Designing a minibinder against a nuclear transport factor 2 family protein

The target is a nuclear transport factor 2 family protein from Hyphomicrobiales, or possibly one domain of it. Its site consists mostly of beta strands, with nonpolar, aromatic and charged side chains.

Target sequence: MLEAAVDAFFTGWASGDWTAFLDCCDETMTFQFPIGEQRGRHGPPEGKRALIAWTAAHQAQGNRITESTVDLKLFAADWVIVCDRGSGTIGGAPYTGLHAIFMRADSTGKLVEFREYFGEIAA

Starting binder, 74 residues: DDEIIEELEELLEDLLRKGKVKVEFPNDDKPVHVTSGDDVKALLKKFLDEFSPELLRQLYEFLKAIKEEAEEEE

Predicted structure:
Amino acid sequence: MLEAAVDAFFTGWASGDWTAFLDCCDETMTFQFPIGEQRGRHGPPEGKRALIAWTAAHQAQGNRITESTVDLKLFAADWVIVCDRGSGTIGGAPYTGLHAIFMRADSTGKLVEFREYFGEIAA
Amino acid sequence: DDEIIEELEELLEDLLRKGKVKVEFPNDDKPVHVTSGDDVKALLKKFLDEFSPELLRQLYEFLKAIKEEAEEEE
């Protein structure tokens, strides 16, 4: 179910153990950051491999987002959009960011699409 | 001139009314099925005002695509 994948995603950021989130992801998924320094779209079969690499890099760097506040969840068809603000440590420096996380599941409940937008909290 | 928020709210209200979208607020035990205009609209506007214009546009295009798919199906 989409909510379990959302929980696993936040757990991955808090703990550095992305196993549960990656287990939610279908082998045919698309992985995308539409804007920012990590901008890129990785369709199947490269999508899940790119996500695995992304999570491994964050784990290896000791990156964590340990405080998250979900402002709202929006459900549309087979998608969920989670809007949150999170803080922690990225690259050894304090991080605070506003995020919109889009996930789509197939009929079996596995994620076939993941995309995330990063934003600023203050104007 | 942040009129994209108004367009987004109108689109979201239409999809909520048609049952194509559901919004949940995190500290609430129950899903909110939005038919109450002023209170829910004001709350949605409050959250949406904190997003960047680029993020708001992406959400708008996403919801617009959802509406178009729903109309195409019947």

All structures here are computed, and changes in binding reflect a model's assessment of each interface rather than measurements. Each round makes swaps in the template, the best binder so far, and only improvements are carried forward.

1. Binder Phe51, in a loop, touches target Cys83 and Leu98, while binder Gln58, in helix 3, hydrogen-bonds to target Tyr117. Do F51Y and Q58D make a tighter or looser predicted binder? Tighter, and both enter the template. Tyr51 keeps its packing and adds hydrogen bonds to target Asp71 and the Asp84 backbone, while Asp58 preserves its predecessor's bond. The new hydroxyl plausibly helps, though neither swap is isolated.

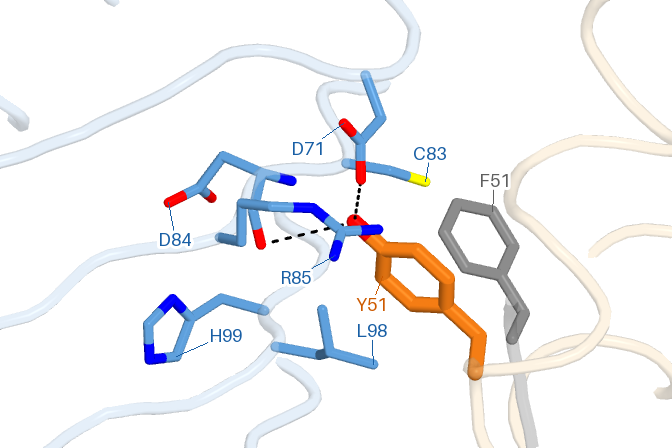
F51Y near target Asp71, Cys83, Asp84 and Leu98, with the old side chain gray, the new orange and target residues blue. Only one of the repeated predictions is pictured each time, with dashes for its possible hydrogen bonds; only those that persist from model to model count as bonds in the text.

2. Y51F removes that hydrogen-bonding hydroxyl, and L63P replaces a helix 3 leucine touching target Leu74. Is the variant expected to bind worse? Yes, far worse. The model cannot place it reliably. Proline may disrupt the helix, compounding the hydroxyl's loss.

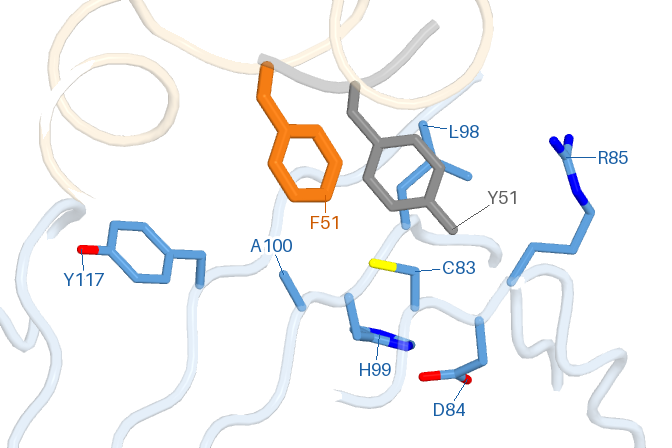
Y51F with target Cys83, Asp84 and Leu98.

3. Binder Leu43, in helix 2, grazes target Asp71 and Leu72; binder Phe62, in helix 3, lies against target Ala76, Trp79, Ile81 and Phe102. With L43F and F62E, is predicted binding stronger or weaker? Weaker. Phe43 meets target Leu72, while Glu62 retains the aromatic neighbors and forms a salt bridge with target Arg115. That bridge may not repay putting charge into a nonpolar patch.

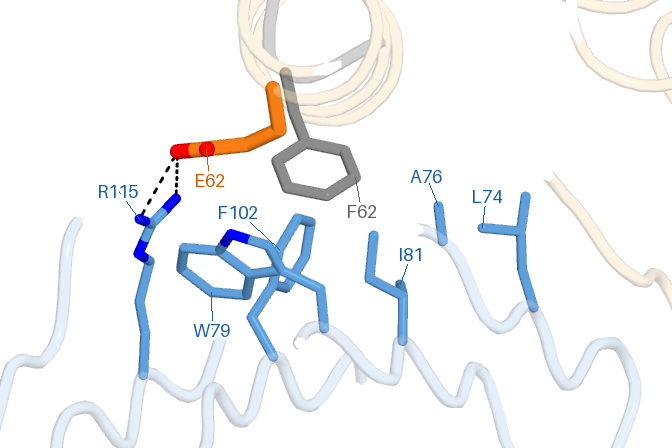
F62E among target Trp79, Ile81, Phe102 and Arg115.

4. Binder Leu12, in helix 1, brushes target Leu74, and binder Lys22, in strand 1, pairs backbones with target Phe75. Are L12Q and K22P bad news for predicted binding? Yes, very bad. No dependable placement emerges. Proline lacks an amide hydrogen and suits strands poorly, so it may break the pairing.

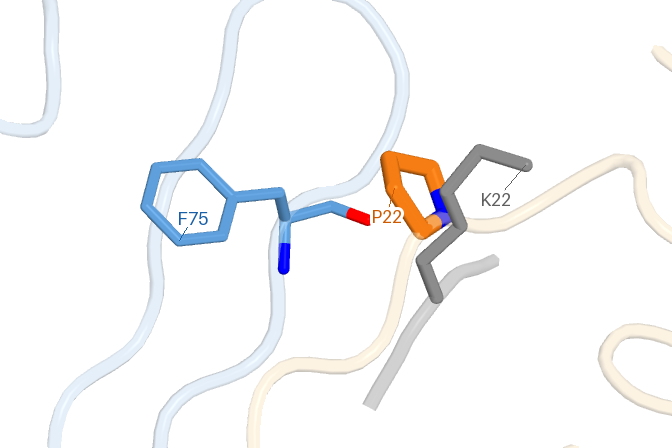
K22P beside target Phe75.

5. In helix 2, binder Phe47 rests against target Asp71 and Leu72, which binder Leu43 only skims. Do L43M and F47Q strengthen or weaken the modelled complex? Neither appreciably, so the template stays. Met43 makes no lasting contact, while Gln47 still touches target Asp71, suggesting that a ring is dispensable here.

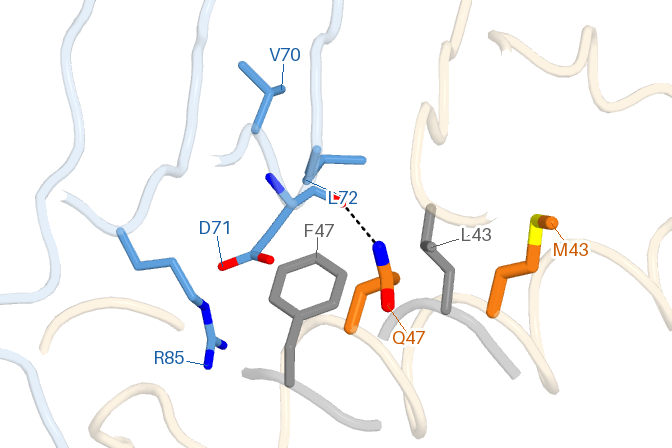
F47Q and L43M near target Asp71 and Leu72.

6. Binder Pro31 and His33, in strand 2, have no consistent target partners. Do P31L and H33E make predicted binding tighter or looser? Much tighter, and both join the template. Leu31 reaches target Val70 and Lys73, while Glu33 stays off the interface. Binder Phe25 and Leu48 gain contact with target Leu72, and Leu48 with target Cys83 too. Binder Glu24 loses some packing but escapes the like charge of target Glu3. Better nonpolar packing may explain the gain, though the credit cannot be divided.

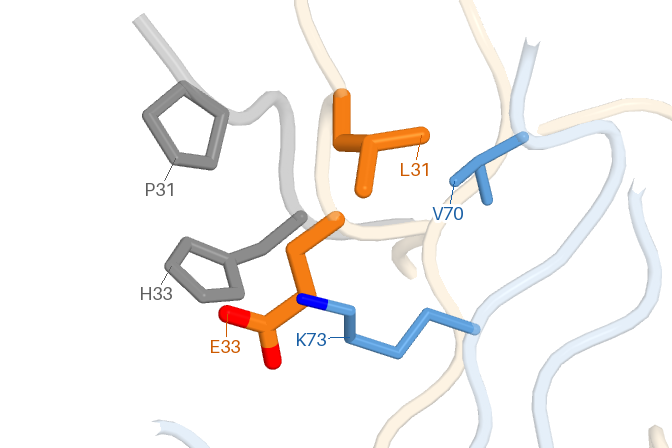
P31L and H33E with target Val70 and Lys73.

7. Binder Lys22 pairs with and leans on target Phe75, and binder Asp58 hydrogen-bonds to target Tyr117. Will K22E with D58F worsen predicted binding? Yes, greatly. The binder's position becomes uncertain. Phenylalanine cannot supply the side-chain hydrogen bond, but the charge reversal could also matter.

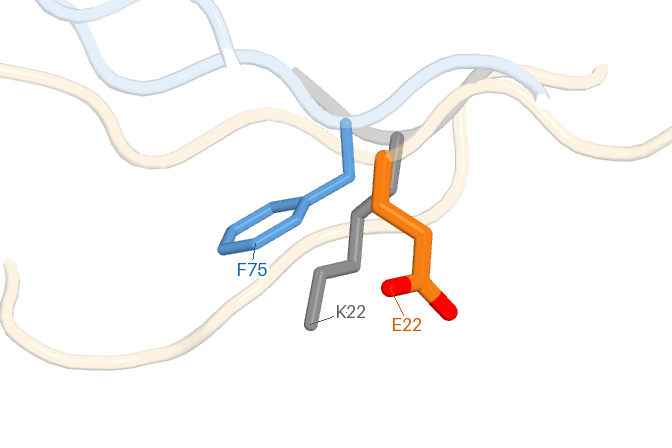
K22E next to target Phe75.

8. Binder Glu50, in a loop, forms a salt bridge with target Arg85, and binder Leu63 touches target Leu74. Do E50Q and L63R give a stronger or weaker predicted binder? Far weaker. There is no trustworthy structure to inspect, but losing a charge pair and placing arginine against a nonpolar surface could both hurt.

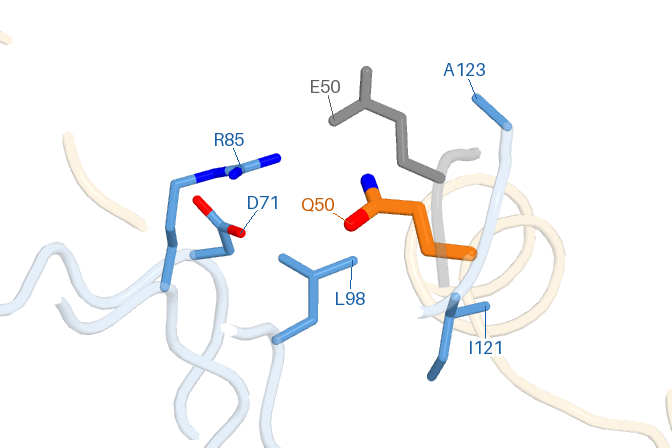
E50Q near target Asp71 and Arg85.

9. Along strand 1, binder Lys22 meets target Phe75, and binder Val23 touches target Leu72 and Leu74. Are K22R and V23I bad news for modelled binding? Yes, they are. Arg22 preserves the old contacts, but Ile23 loses target Leu72, and binder Leu31 loses both its partners. Extra bulk may shift how the strand sits.

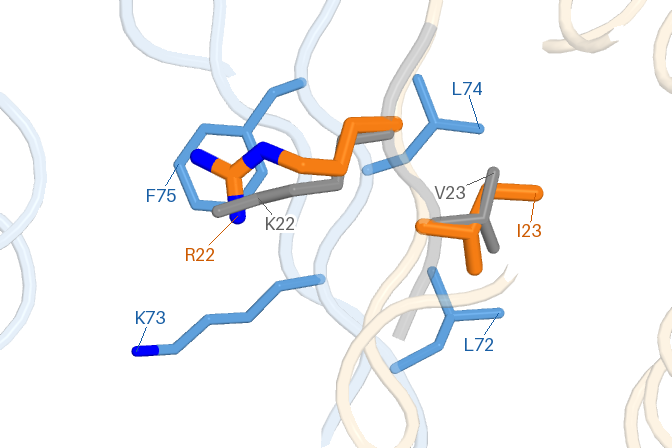
K22R and V23I along target Leu72, Lys73, Leu74 and Phe75.

10. Binder Glu13, in helix 1, has no regular target contact; binder Leu55, in helix 3, nestles against target Ala100, Phe102 and Tyr117. Do E13I and L55I strengthen or weaken the predicted complex? They weaken it. Ile55 loses target Phe102, and binder Leu31 and Leu48 also lose contacts. Either swap could be disturbing the fit.

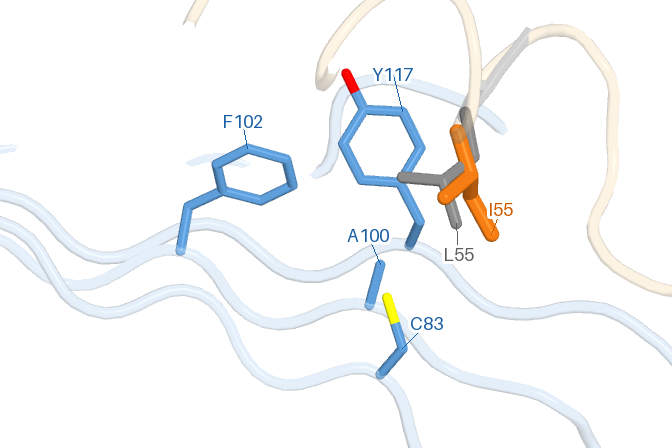
L55I among target Ala100, Phe102 and Tyr117.

11. Binder Pro26, in strand 1, touches target Asp71, and binder Tyr51 engages target Asp71, Cys83, Asp84 and Leu98. With P26E and Y51H, is computed binding tighter or looser? Much looser. Glu26 gains a backbone hydrogen bond to target Asp71, but His51 retains only target Leu98. Histidine may be too short to reproduce tyrosine's bonds.

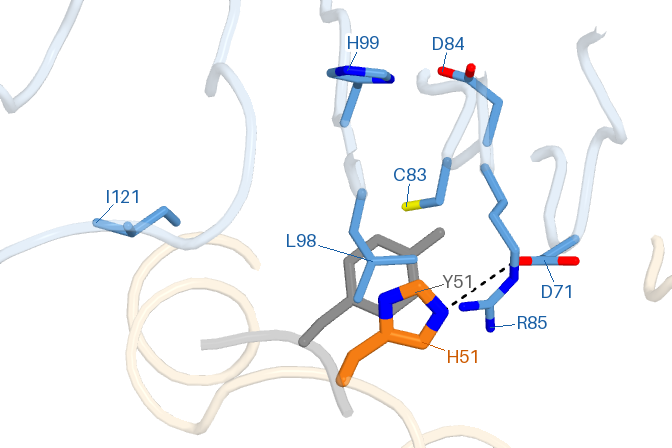
Y51H with target Asp71, Cys83, Asp84 and Leu98.

12. Binder Phe47 contacts target Asp71, and binder Leu55 covers target Ala100, Phe102 and Tyr117. Are F47Y and L55S expected to make binding worse? Yes, worse. Tyr47 adds a backbone hydrogen bond to target Arg85, but Ser55 merely grazes target Phe118 and Gly119. Small, polar serine probably leaves the nonpolar patch unfilled.

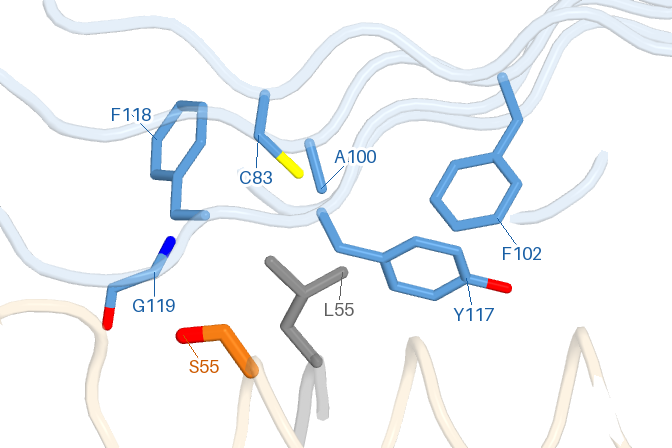
L55S near target Ala100, Phe102, Tyr117, Phe118 and Gly119.

13. Binder Pro26 lies against target Asp71, while binder Ser52, in a loop, has no settled partner. Do P26D and S52R make predicted binding stronger or weaker? Weaker. Arg52 engages target Glu120, Ile121 and Ala122, and Asp26 pairs backbones with target Asp71 but brings like charges together. Repulsion and lost packing at binder Val23, Phe25 and Leu31 may outweigh the additions.

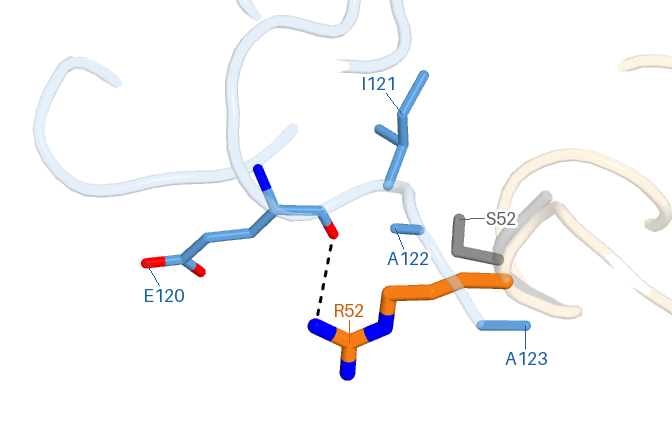
S52R beside target Glu120, Ile121 and Ala122.

14. D49E alters a loop residue without lasting target contact, and L55I again replaces the leucine against target Ala100, Phe102 and Tyr117. Is this bad news for predicted binding? Neither good nor bad, so the template stays. Binder Ile55 and Phe62 lose target Phe102, while binder Asp58 picks it up and forms a salt bridge with target Arg115. Isoleucine thus seems tolerable in some settings.

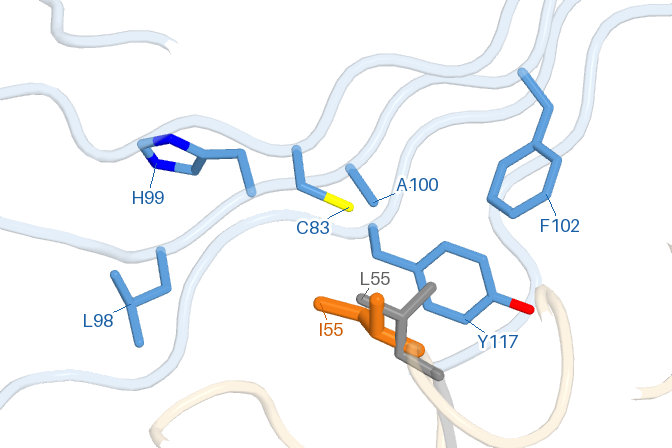
L55I with target Leu98, Ala100, Phe102 and Tyr117.

15. Binder Val23 touches target Leu72 and Leu74, and its strand neighbor Glu24 pairs backbones with target Lys73. Do V23E and E24F strengthen or weaken the computed complex? They weaken it greatly. Phe24 keeps the pairing and reaches target Phe75, but binder Glu23 and Leu48 lose target Leu72. A carboxylate among leucines is probably costly.

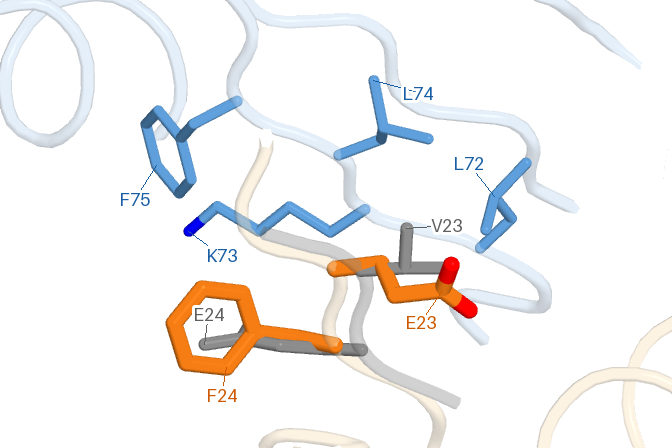
E24F and V23E along target Leu72, Lys73, Leu74 and Phe75.

16. Binder Tyr51 hydrogen-bonds to target Asp71 and Asp84, and binder Leu55 covers the patch around target Ala100. Do Y51P and L55Q give tighter or looser predicted binding? Far looser. The binder shifts, Pro51 has no persistent contact, and Gln55 meets target Ile35 instead. Losing both packing side chains likely unseats this region.

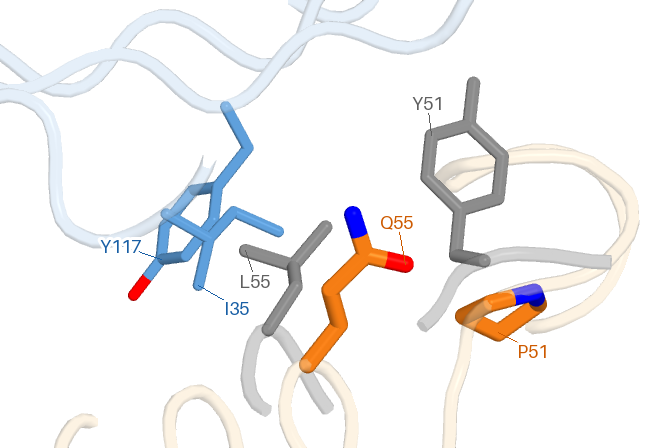
Y51P and L55Q with target Ile35 and Tyr117, the old binder overlaid on the new pose.

17. Binder Lys22 pairs with target Phe75, and binder Phe47 touches target Asp71. Is a variant with K22W and F47E expected to bind worse? Yes, far worse. Trp22 keeps the pairing, Glu47 puts negative charge beside target Asp71, and binder Val23, Glu54 and Leu55 lose contacts. Repulsion is a plausible cause, as is tryptophan's bulk.

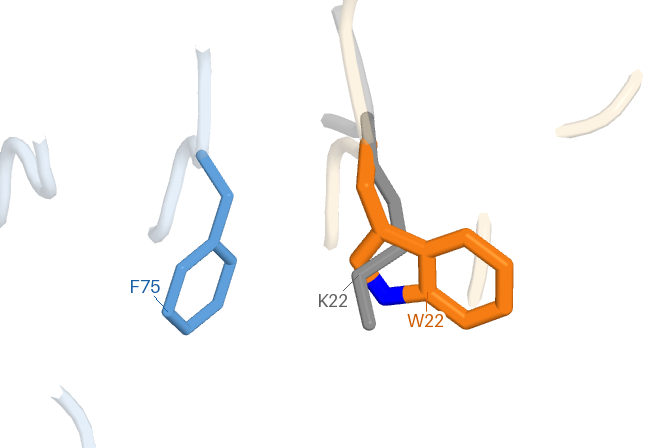
K22W against target Phe75.

The best design comes from round 6. It carries F51Y, Q58D, P31L and H33E, has a confidently modelled interface, and is predicted to bind far better than the start.

Final sequence: DDEIIEELEELLEDLLRKGKVKVEFPNDDKLVEVTSGDDVKALLKKFLDEYSPELLRDLYEFLKAIKEEAEEEE

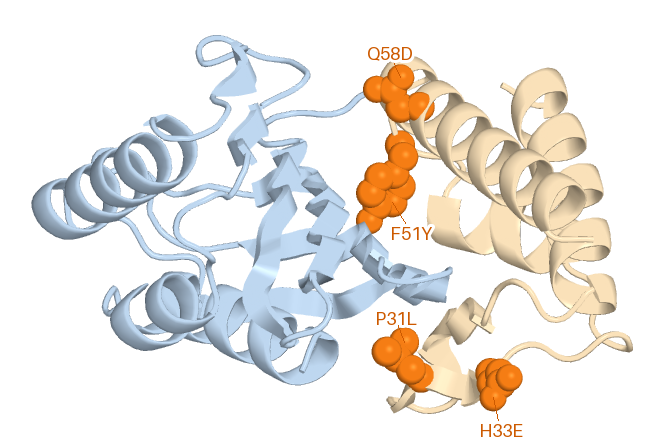
The whole final complex, with the target pale blue, the binder pale orange and side chains that differ from the start as orange spheres.

The predictions favor a binder strand whose positions 22 and 24 pair backbones with target Phe75 and Lys73, supported by nonpolar side chains: Val23 against target Leu72 and Leu74, and Leu31 against target Val70 and Lys73. They also favor nonpolar Leu48, Leu55, Phe62 and Leu63 covering the target's sheet. The preferred polar partners are Glu50 for target Arg85, Tyr51 for target Asp71 and the Asp84 backbone, and a hydrogen-bonding residue at 58 for target Tyr117.

Because swaps come in pairs, lessons about single positions remain inferences. The predictions argue against charge at binder positions 23, 62 and 63, acids at 26 or 47 beside target Asp71, polar residues at 55, and proline at 22, 51 or 63. Every variant replacing binder Lys22 fares worse, and new contacts seem of little value when they cost established packing.